# Stepwise single-residue mutation of a nanobody against a bacterial DUF695 domain-containing protein

Target, a DUF695 domain-containing protein from Bacteria (possibly one domain of it): MNLKKEQKNNVKKKGVIGRYYQNGQPVIVSFENGLPHTRIRNKYAFLTVISWQYNGATNNGMPNEFENKKMVKFEQAIDSFFEPSENIHWAYNRTGNNLKEFIFYISSQSQFMESFNSILATHERYPIKIKFYEDPNWTELAKLIEDFKN
Starting binder, a nanobody of 126 residues: QVQLQESGGGLVQAGGSLRLSCAASGSDFFLVYMGWYRQAPGKEREFVAGISSGGSTDYADSVKGRFTISRDNAKNTVYLQMNSLKPEDTAVYYCAVLVFDLINKSTAEWEQKEYWGQGTQVTVSS

Predicted starting complex, target first:
């Protein structure tokens, strides 16, 4: 089976969906199932976390219909962030336990904020926070991939 | 934190022009968007024009071709040039900004916030 996994030269990497539990509630994660070359990782050394806290009490920690409609509008606006670019690499999303997050590795905080602000320029305010961390070895994504390995 | 100072309203005859200004001041914020909204008596507040930090502009259909939004980066000020004014443009005009405020410097944490000016009256007489 290892030799067939295989035709890596013909298969694009794809997001993988996983599930884990936090405080007894399900968390659904979608993640990039591979790390780029070390040269790329060193260039994109900032882990960037966009967090959306919501009230999931009536839906086992998941967004209700009203909140989900706002989240879909937000997600559609930032879909371009899921394509690799000179400054931004998508890592994973998670939803559950009253929290939705979008995680990227980026090369420049100011360029990321400029792109992000441009996308949201005419949108309503969303209840989001952004945190930046140094993670030059991409350890957050690597741990996630390992946790869902066979 | 952000504070907004609006100016430039007043009384003008139909066909005339006015220029509104909104100066943003404060510390520890990253500006996403500055815009103008208006509210006529008995009506809901409506979008008029906006400009992003990257310079992209947008206009309500009712003002396209007549109103122009612009920015002076040196003064951190946005302007709304209103030409060919009509009585239906009569309203209180509000400046609004969408920002990310730095809420924890030690953890580099930012939160999206919305701020509004106090409003300036524009009255267009026929």
């Amino acid at each position: 089976m290892n030799l067939k996994k295989e035709q890596k030269n013909n298969v694009k990497k794809k997001g993988v969906i996983g599930r884990y539990y936090q405080n007894g509630q399900p968390v659904i994660v979608s993640f990039e199932n591979g790390l780029p070359h070390t040269r790329i990782r060193n260039k994109y050394a900032f882990l960037t976390v966009i967090s959306w806290q919501y009230n999931g009490a009536t839906n086992n920690g998941m967004p209700n219909e009203f909140e989900n409609k706002k989240m879909v509008k937000f997600e559609q606006a930032i879909d371009s962030f899921f394509e690799p670019s000179e400054n931004i690499h998508w890592a994973y999303n998670r939803t559950g336990n009253n929290l939705k997050e979008f995680i990227f590795y980026i090369s420049s905080q100011s360029q990321f904020m400029e792109s992000f602000n441009s996308i949201l320029a005419t949108h309503e305010r969303y209840p989001i926070k952004i945190k930046f961390y140094e993670d030059p070895n991409w350890t957050e994504l690597a741990k996630l991939i390992e946790d869902f390995k066979n | 934190q952000v504070q907004l100072q609006e100016s430039g309203g007043g009384l003008v005859q139909a066909g005339g022009s006015l220029r509104l200004s909104c100066a943003a001041s404060g510390s520890d914020f990253f500006l996403v968007y500055m815009g103008w909204y208006r509210q006529a008596p008995g009506k809901e507040r409506e979008f008029v024009a906006g400009i992003s930090s990257g310079g992209s502009t947008d206009y309500a259909d009712s003002v396209k071709g007549r109103f122009t939004i612009s920015r002076d980066n040196a003064k951190n000020t946005v302007y709304l040039q209103m030409n060919s004014l009509k009585p239906e443009d009569t309203a209180v005009y509000y400046c609004a900004v969408l920002v990310f405020d730095l809420i924890n410097k030690s953890t580099a944490e930012w939160e999206q916030k919305e701020y509004w000016g106090q409003g300036t009256q524009v009255t267009v007489s026929s």

The site considered here lies towards the C-terminal end of the target. It combines a helical face (Gln109 to Ala121), a short loop (His123 to Tyr126) and a strand (Ile128 to Phe132). The helix and strand offer both greasy and polar side chains, while Arg125, Lys129 and Lys131 add positive charge. Binder residues are numbered sequentially along the chain, not by an antibody scheme. The binder's first and third variable loops, CDR1 and CDR3, supply all the mutated positions. No measured affinity supports what follows: structures and outcomes alike are computed predictions. For the starting binder, the model settles on no reliable placement. Each mutation is made in the best sequence so far, called the parent sequence.

Trial 1. The mutation E109W replaces an acidic residue in CDR3 with a large aromatic one. Because the starting binder has no dependable placement, no target contact can be assigned to Glu109. The mutation is expected to hurt, by a plain margin, and the parent sequence stays as it is. Trp109 has no reliable placement either, so the contacts offer no explanation for the fall.

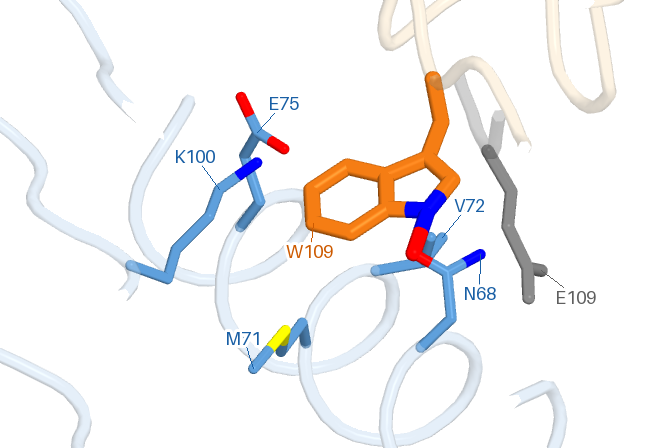
Close-up of E109W, with the old binder laid onto the new pose, the old side chain in gray, the new one in orange and target residues Asn68, Met71, Val72, Glu75 and Lys100 in blue. In every panel, a dashed line is a polar contact in that particular model; the description keeps to bonds found in a majority of the models.

Trial 2. The mutation A108N changes the neighbouring CDR3 position from a small methyl group to a polar amide. Ala108, too, has no assignable contact beforehand. Predicted affinity rises by a large margin, and Asn108 enters the parent sequence. The binder now has a well-defined modelled placement, in which Asn108 hydrogen-bonds to target Gln109, pairs backbone to backbone with target Phe132 and packs against that residue. A likely contribution is the amide's capacity for hydrogen bonding, which alanine's side chain lacks.

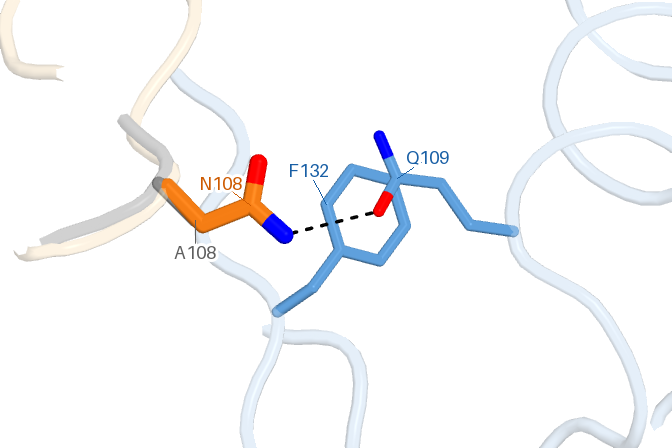
Close-up of A108N with target residues Gln109 and Phe132.

Trial 3. The mutation K113Q exchanges a positively charged CDR3 side chain for a neutral amide. In the parent sequence, Lys113 makes only marginal contact with target Arg125. Predicted affinity falls sharply, and the parent sequence is retained. The reliable placement disappears, leaving no contacts to compare. So slight a contact with Arg125 does not account for a loss of this size, and the cause remains open.

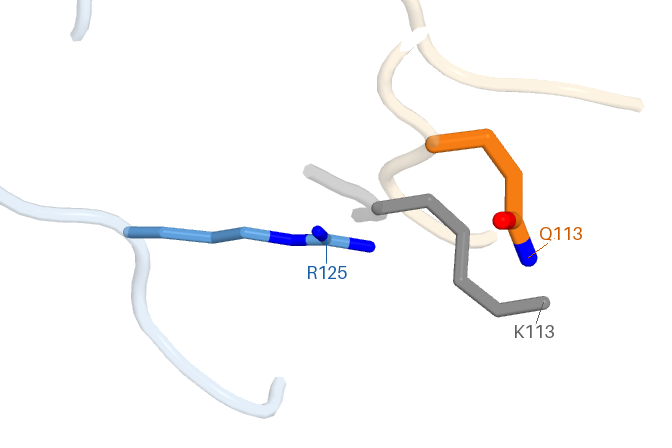
Close-up of K113Q with target residue Arg125.

Trial 4. The mutation N108D returns to position 108 and substitutes a carboxylate for the amide. Asn108 hydrogen-bonds to target Gln109, and both pairs with and packs against target Phe132. The change is expected to hurt, plainly though not drastically, so Asn108 remains. Asp108 still packs against Phe132 but loses both hydrogen-bonding contacts, and binder Phe100 no longer packs against target Asn117. The negative charge probably suits this spot less well than a neutral amide.

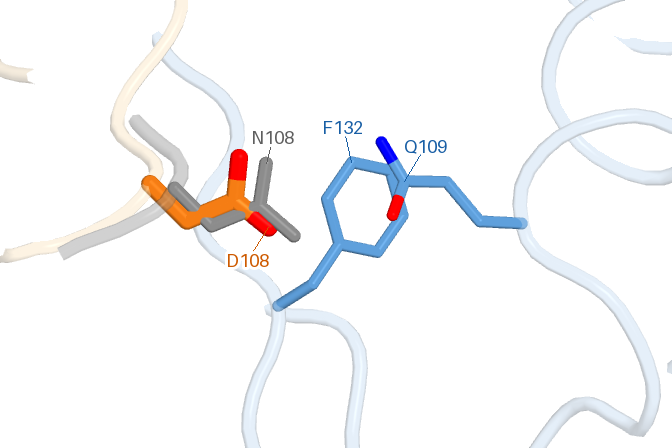
Close-up of N108D with target residues Gln109 and Phe132.

Trial 5. The mutation E111W puts a bulky aromatic ring in place of an acidic CDR3 side chain. Glu111 packs against target Lys129, a residue of opposite charge. Predicted affinity drops by a large margin, and the parent sequence is unchanged. No dependable placement survives for Trp111. Loss of the favourable charge pairing with Lys129 is a plausible reason.

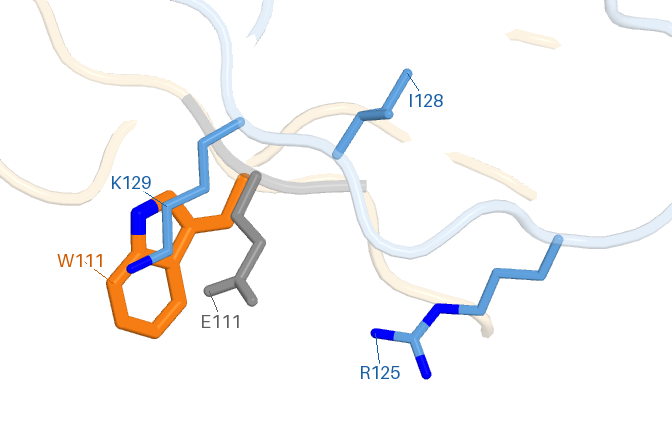
Close-up of E111W with target residues Arg125, Ile128 and Lys129.

Trial 6. The mutation Q112L swaps a polar CDR3 side chain for a greasy one of similar size. Gln112 is well engaged: its backbone hydrogen-bonds to target Arg125 and pairs with the backbone of Ile128, while its side chain packs against Arg125 and hydrogen-bonds to the backbone of Tyr126. Predicted affinity is essentially level, and Gln112 is kept. Leu112 preserves the pairing with Ile128 and packs against Leu120, Arg125 and Ile128, but the other hydrogen bonds go. In this parent sequence, added greasy contact may offset the lost polar ones.

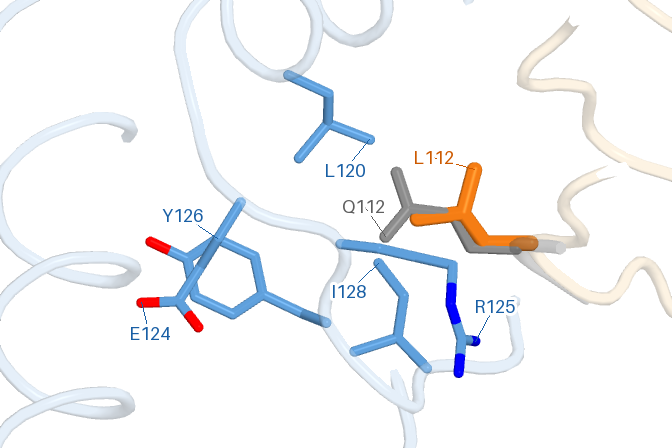
Close-up of Q112L with target residues Leu120, Glu124, Arg125, Tyr126 and Ile128.

Trial 7. The mutation L98F enlarges a greasy side chain near the start of CDR3. Leu98 packs against target Arg125. The replacement is expected to hurt by a plain margin, so the parent sequence stands. Phe98 finds no lasting contact with the target, and losses spread: binder Val32 no longer packs against Leu120 or Ala121, nor binder Phe100 against Leu120. The larger ring may simply be too bulky here.

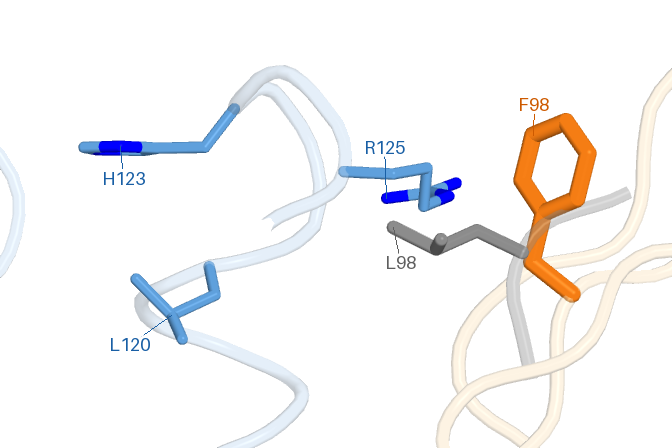
Close-up of L98F with target residues Leu120, His123 and Arg125.

Trial 8. The mutation Y33R turns to CDR1 and replaces an aromatic side chain with a long, positively charged one. Tyr33 makes little more than marginal contact with target Ala121. Predicted affinity rises by a large margin, and Arg33 joins Asn108 in the parent sequence. The arginine side chain hydrogen-bonds to the backbone of target Ala121 and His123. Its length and polarity plausibly suit this exposed backbone, where tyrosine gains little.

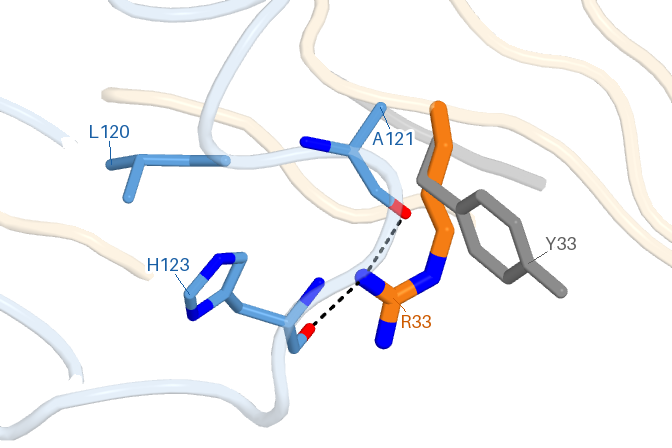
Close-up of Y33R with target residues Leu120, Ala121 and His123.

Trial 9. The mutation Q112Y places an aromatic residue at position 112, now beside Arg33 in the parent sequence. Gln112 still makes its hydrogen bonds with target Arg125, Tyr126 and Ile128 and packs against Arg125. Predicted affinity falls heavily, and Gln112 stays. Tyr112 retains only the packing on Arg125, and the whole pose shifts. Binder Val99 and Phe100 gain contacts with Asn117, and Trp110 with Met113, while Phe30 loses Met113 and Leu31 and Val32 lose Asn117. Tyrosine's bulk is probably a poor match for this position.

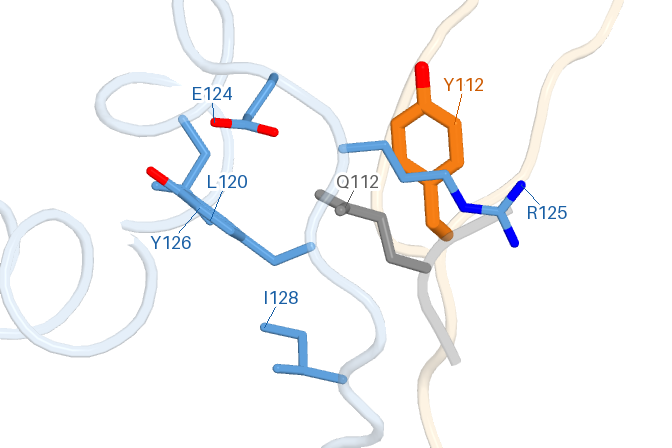
Close-up of Q112Y with target residues Leu120, Glu124, Arg125, Tyr126 and Ile128.

Trial 10. The mutation V32I adds a single carbon to a greasy CDR1 side chain. Val32 packs against target Asn117, Leu120 and Ala121. Even so small a change is expected to hurt badly, and valine is retained. Ile32 keeps only Asn117. Arg33 exchanges its hydrogen bond to the Ala121 backbone for one to Leu120, against which it also packs, and binder Phe47 gains Glu124. Contacts from Phe30 to Met113 and from the Leu31 backbone to Asn117 are lost. The extra bulk may disturb a close fit, though the contacts alone do not prove it.

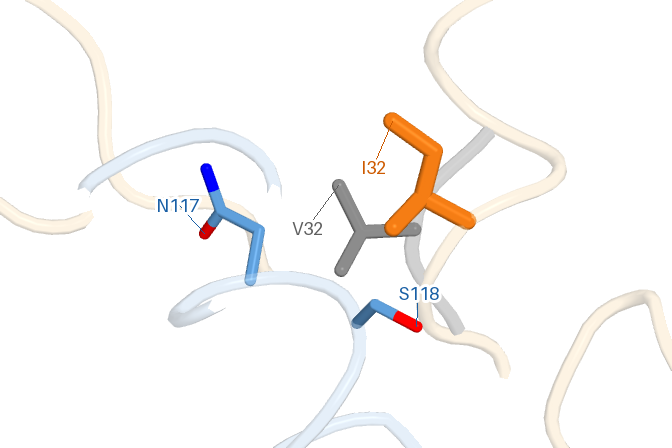
Close-up of V32I, with the old binder laid onto the new pose, and target residues Asn117 and Ser118.

Trial 11. The mutation Q112L is made again, this time with Arg33 present. Gln112 holds the same contacts with target Arg125, Tyr126 and Ile128 as before. Predicted affinity now falls by a large margin, and the parent sequence is unchanged. The model no longer yields a dependable placement, so no contacts can be read for Leu112. Leucine's effect evidently depends on the surrounding sequence, but the contacts do not show why.

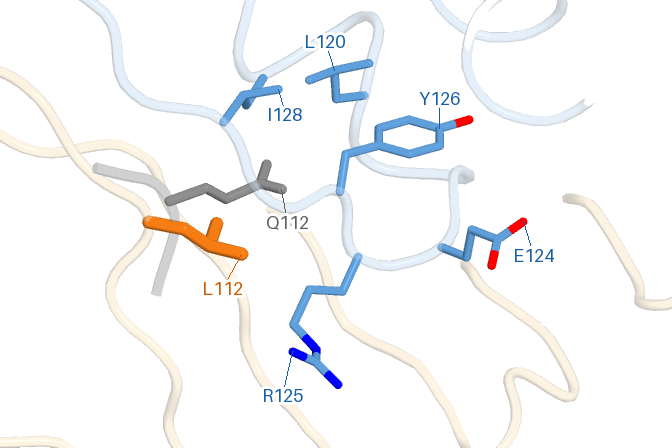
Close-up of Q112L in the parent sequence carrying Arg33, with target residues Leu120, Glu124, Arg125, Tyr126 and Ile128.

Trial 12. The mutation L31H exchanges a greasy CDR1 side chain for a polar, aromatic one. Leu31 contributes a hydrogen bond from its backbone to target Asn117. The prediction hardly moves, and leucine is kept. His31 has only marginal contact with Asn117. That hydrogen bond may therefore add little to the predicted affinity.

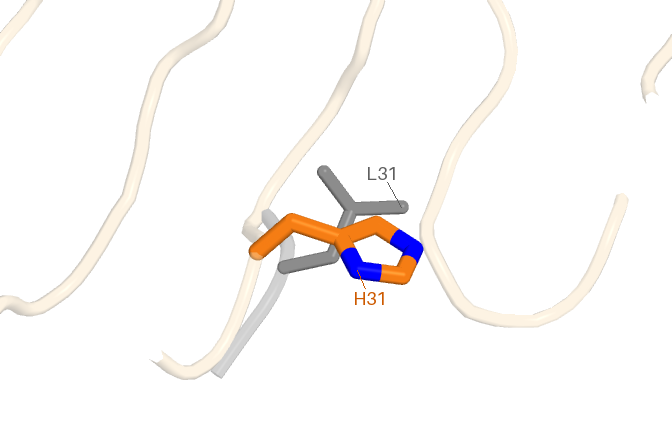
Close-up of L31H, where no target residue lies close enough to be drawn.

Trial 13. The mutation I103F introduces an aromatic ring at a greasy CDR3 position. Ile103 packs against target Lys129. Predicted affinity falls by a plain margin, and isoleucine remains. Phe103 makes no lasting contact, and the pose shifts. Arg33 hydrogen-bonds to the backbone of Leu120 and packs against it, and the Tyr37 side chain hydrogen-bonds to the backbone of Arg125. In exchange, Phe30 loses Met113, and Leu31 and Val32 lose Asn117. The larger, flat ring seems unable to replace isoleucine's packing.

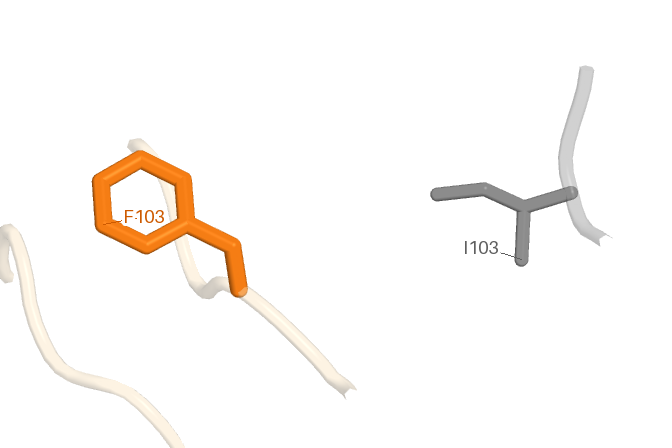
Close-up of I103F, with the old binder laid onto the new pose and no target residue close enough to be drawn.

Trial 14. The mutation I103D tests a small acidic side chain at the same position, where Ile103 packs against target Lys129. This change is expected to hurt by a large margin, leaving the parent sequence intact. Despite its charge, Asp103 forms no lasting contact with Lys129. Arg33 and Tyr37 gain hydrogen bonds to the backbone of Leu120 and Arg125 respectively, and Phe47 packs against Glu124, but the same CDR1 contacts with Met113 and Asn117 disappear. Aspartate probably cannot supply the greasy surface that isoleucine offers.

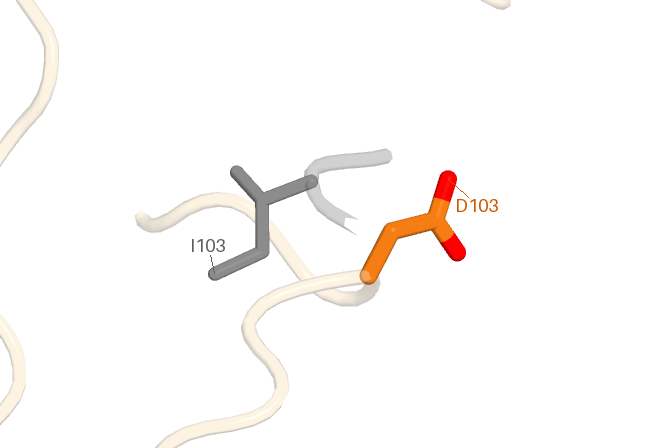
Close-up of I103D, with the old binder laid onto the new pose and no target residue close enough to be drawn.

Trial 15. The mutation F30W widens an aromatic side chain in CDR1. Phe30 packs against target Met113. Predicted affinity rises by a plain margin, and Trp30 joins Arg33 and Asn108 in the parent sequence. Trp30 packs against both Ser110 and Met113, and binder Gln112 additionally packs against Ile128. The larger aromatic surface is a reasonable explanation for the broader contact.

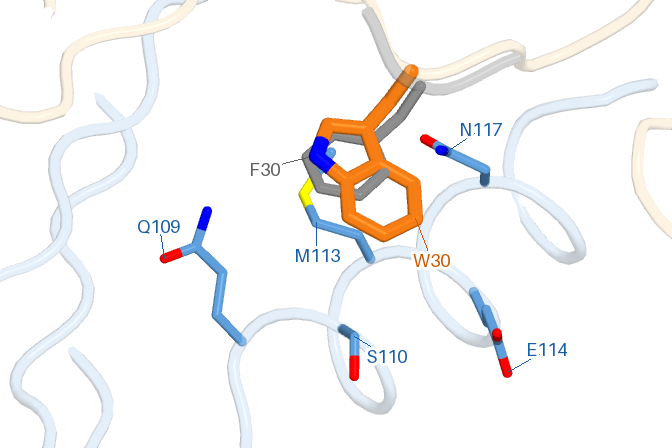
Close-up of F30W with target residues Gln109, Ser110, Met113, Glu114 and Asn117.

Trial 16. The mutation Q112Y is repeated with Trp30 in place. Gln112 keeps its hydrogen bonds with target Arg125, Tyr126 and Ile128 and packs against Arg125 and Ile128. Predicted affinity again falls by a large margin, and glutamine is retained. Tyr112 packs only against Arg125, and the pose shifts. Trp30 loses Ser110 and Met113, and Leu31 its bond to Asn117, despite new contacts from Val99 and Phe100 to Asn117 and from Trp110 to Met113. As before, tyrosine seems too bulky and forfeits glutamine's hydrogen bonds.

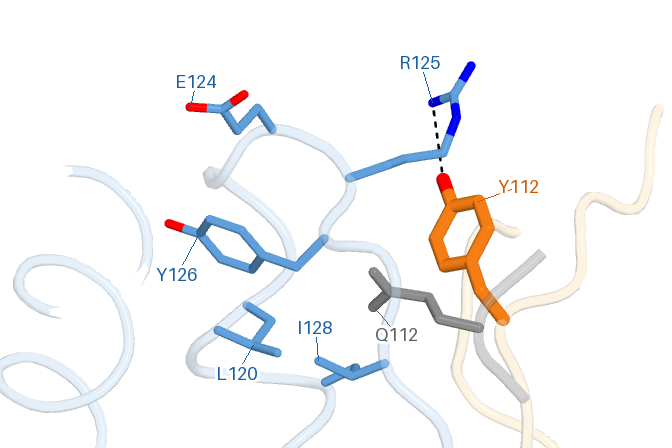
Close-up of Q112Y in the parent sequence carrying Trp30, with target residues Leu120, Glu124, Arg125, Tyr126 and Ile128.

The best sequence overall is the product of Trial 15, which combines F30W, Y33R and A108N and has a far higher predicted affinity than the starting binder.

Final binder: QVQLQESGGGLVQAGGSLRLSCAASGSDFWLVRMGWYRQAPGKEREFVAGISSGGSTDYADSVKGRFTISRDNAKNTVYLQMNSLKPEDTAVYYCAVLVFDLINKSTNEWEQKEYWGQGTQVTVSS

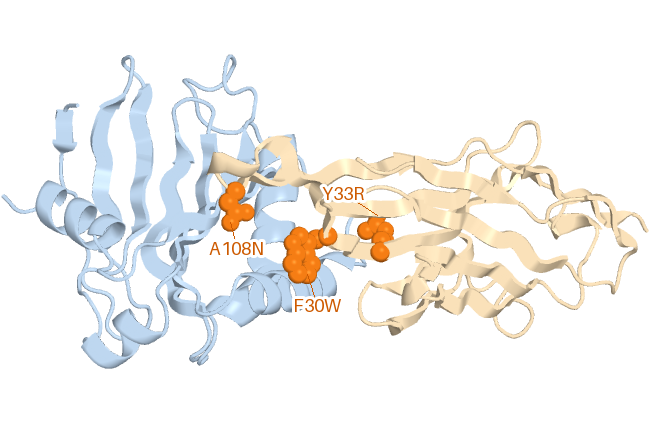
The whole final complex, with the target in pale blue, the binder in pale orange and the side chains that differ from the start as orange spheres.

Taken together, the predictions favor a binder that covers the target's helix with CDR1 and runs CDR3 along its strand. At position 30, a broad aromatic side chain suits Ser110 and Met113, with tryptophan preferred to phenylalanine. Position 32 favors compact valine over isoleucine, and position 33 favors arginine, whose side chain reaches the backbone of Ala121 and His123. Position 31 appears tolerant.

In CDR3, position 108 favors a neutral amide beside Gln109 and Phe132, ahead of either alanine or aspartate. Glutamine is the safest choice at position 112: tyrosine is strongly disfavored in both trials, while leucine is neutral in one parent sequence and harmful in another. Leucine at 98 and isoleucine at 103 are preferred to the larger or charged alternatives tried. Glu111 suits Lys129, and Glu109 packs against Lys131 in the final model, though the trial at 109 lacks a reliable pose to explain its result. Lys113 is also best kept, for reasons the contacts leave unclear. Phe100, never mutated, packs widely across Met113, Phe116, Asn117, Leu120, Ile128 and Ile130, and Trp110 lies along Ile130 and Phe132, so both merit caution.

What the predictions advise against is extra bulk at 32, 98 or 112, and loss of the acidic side chain facing Lys129. They also suggest retesting a mutation whenever the parent sequence changes.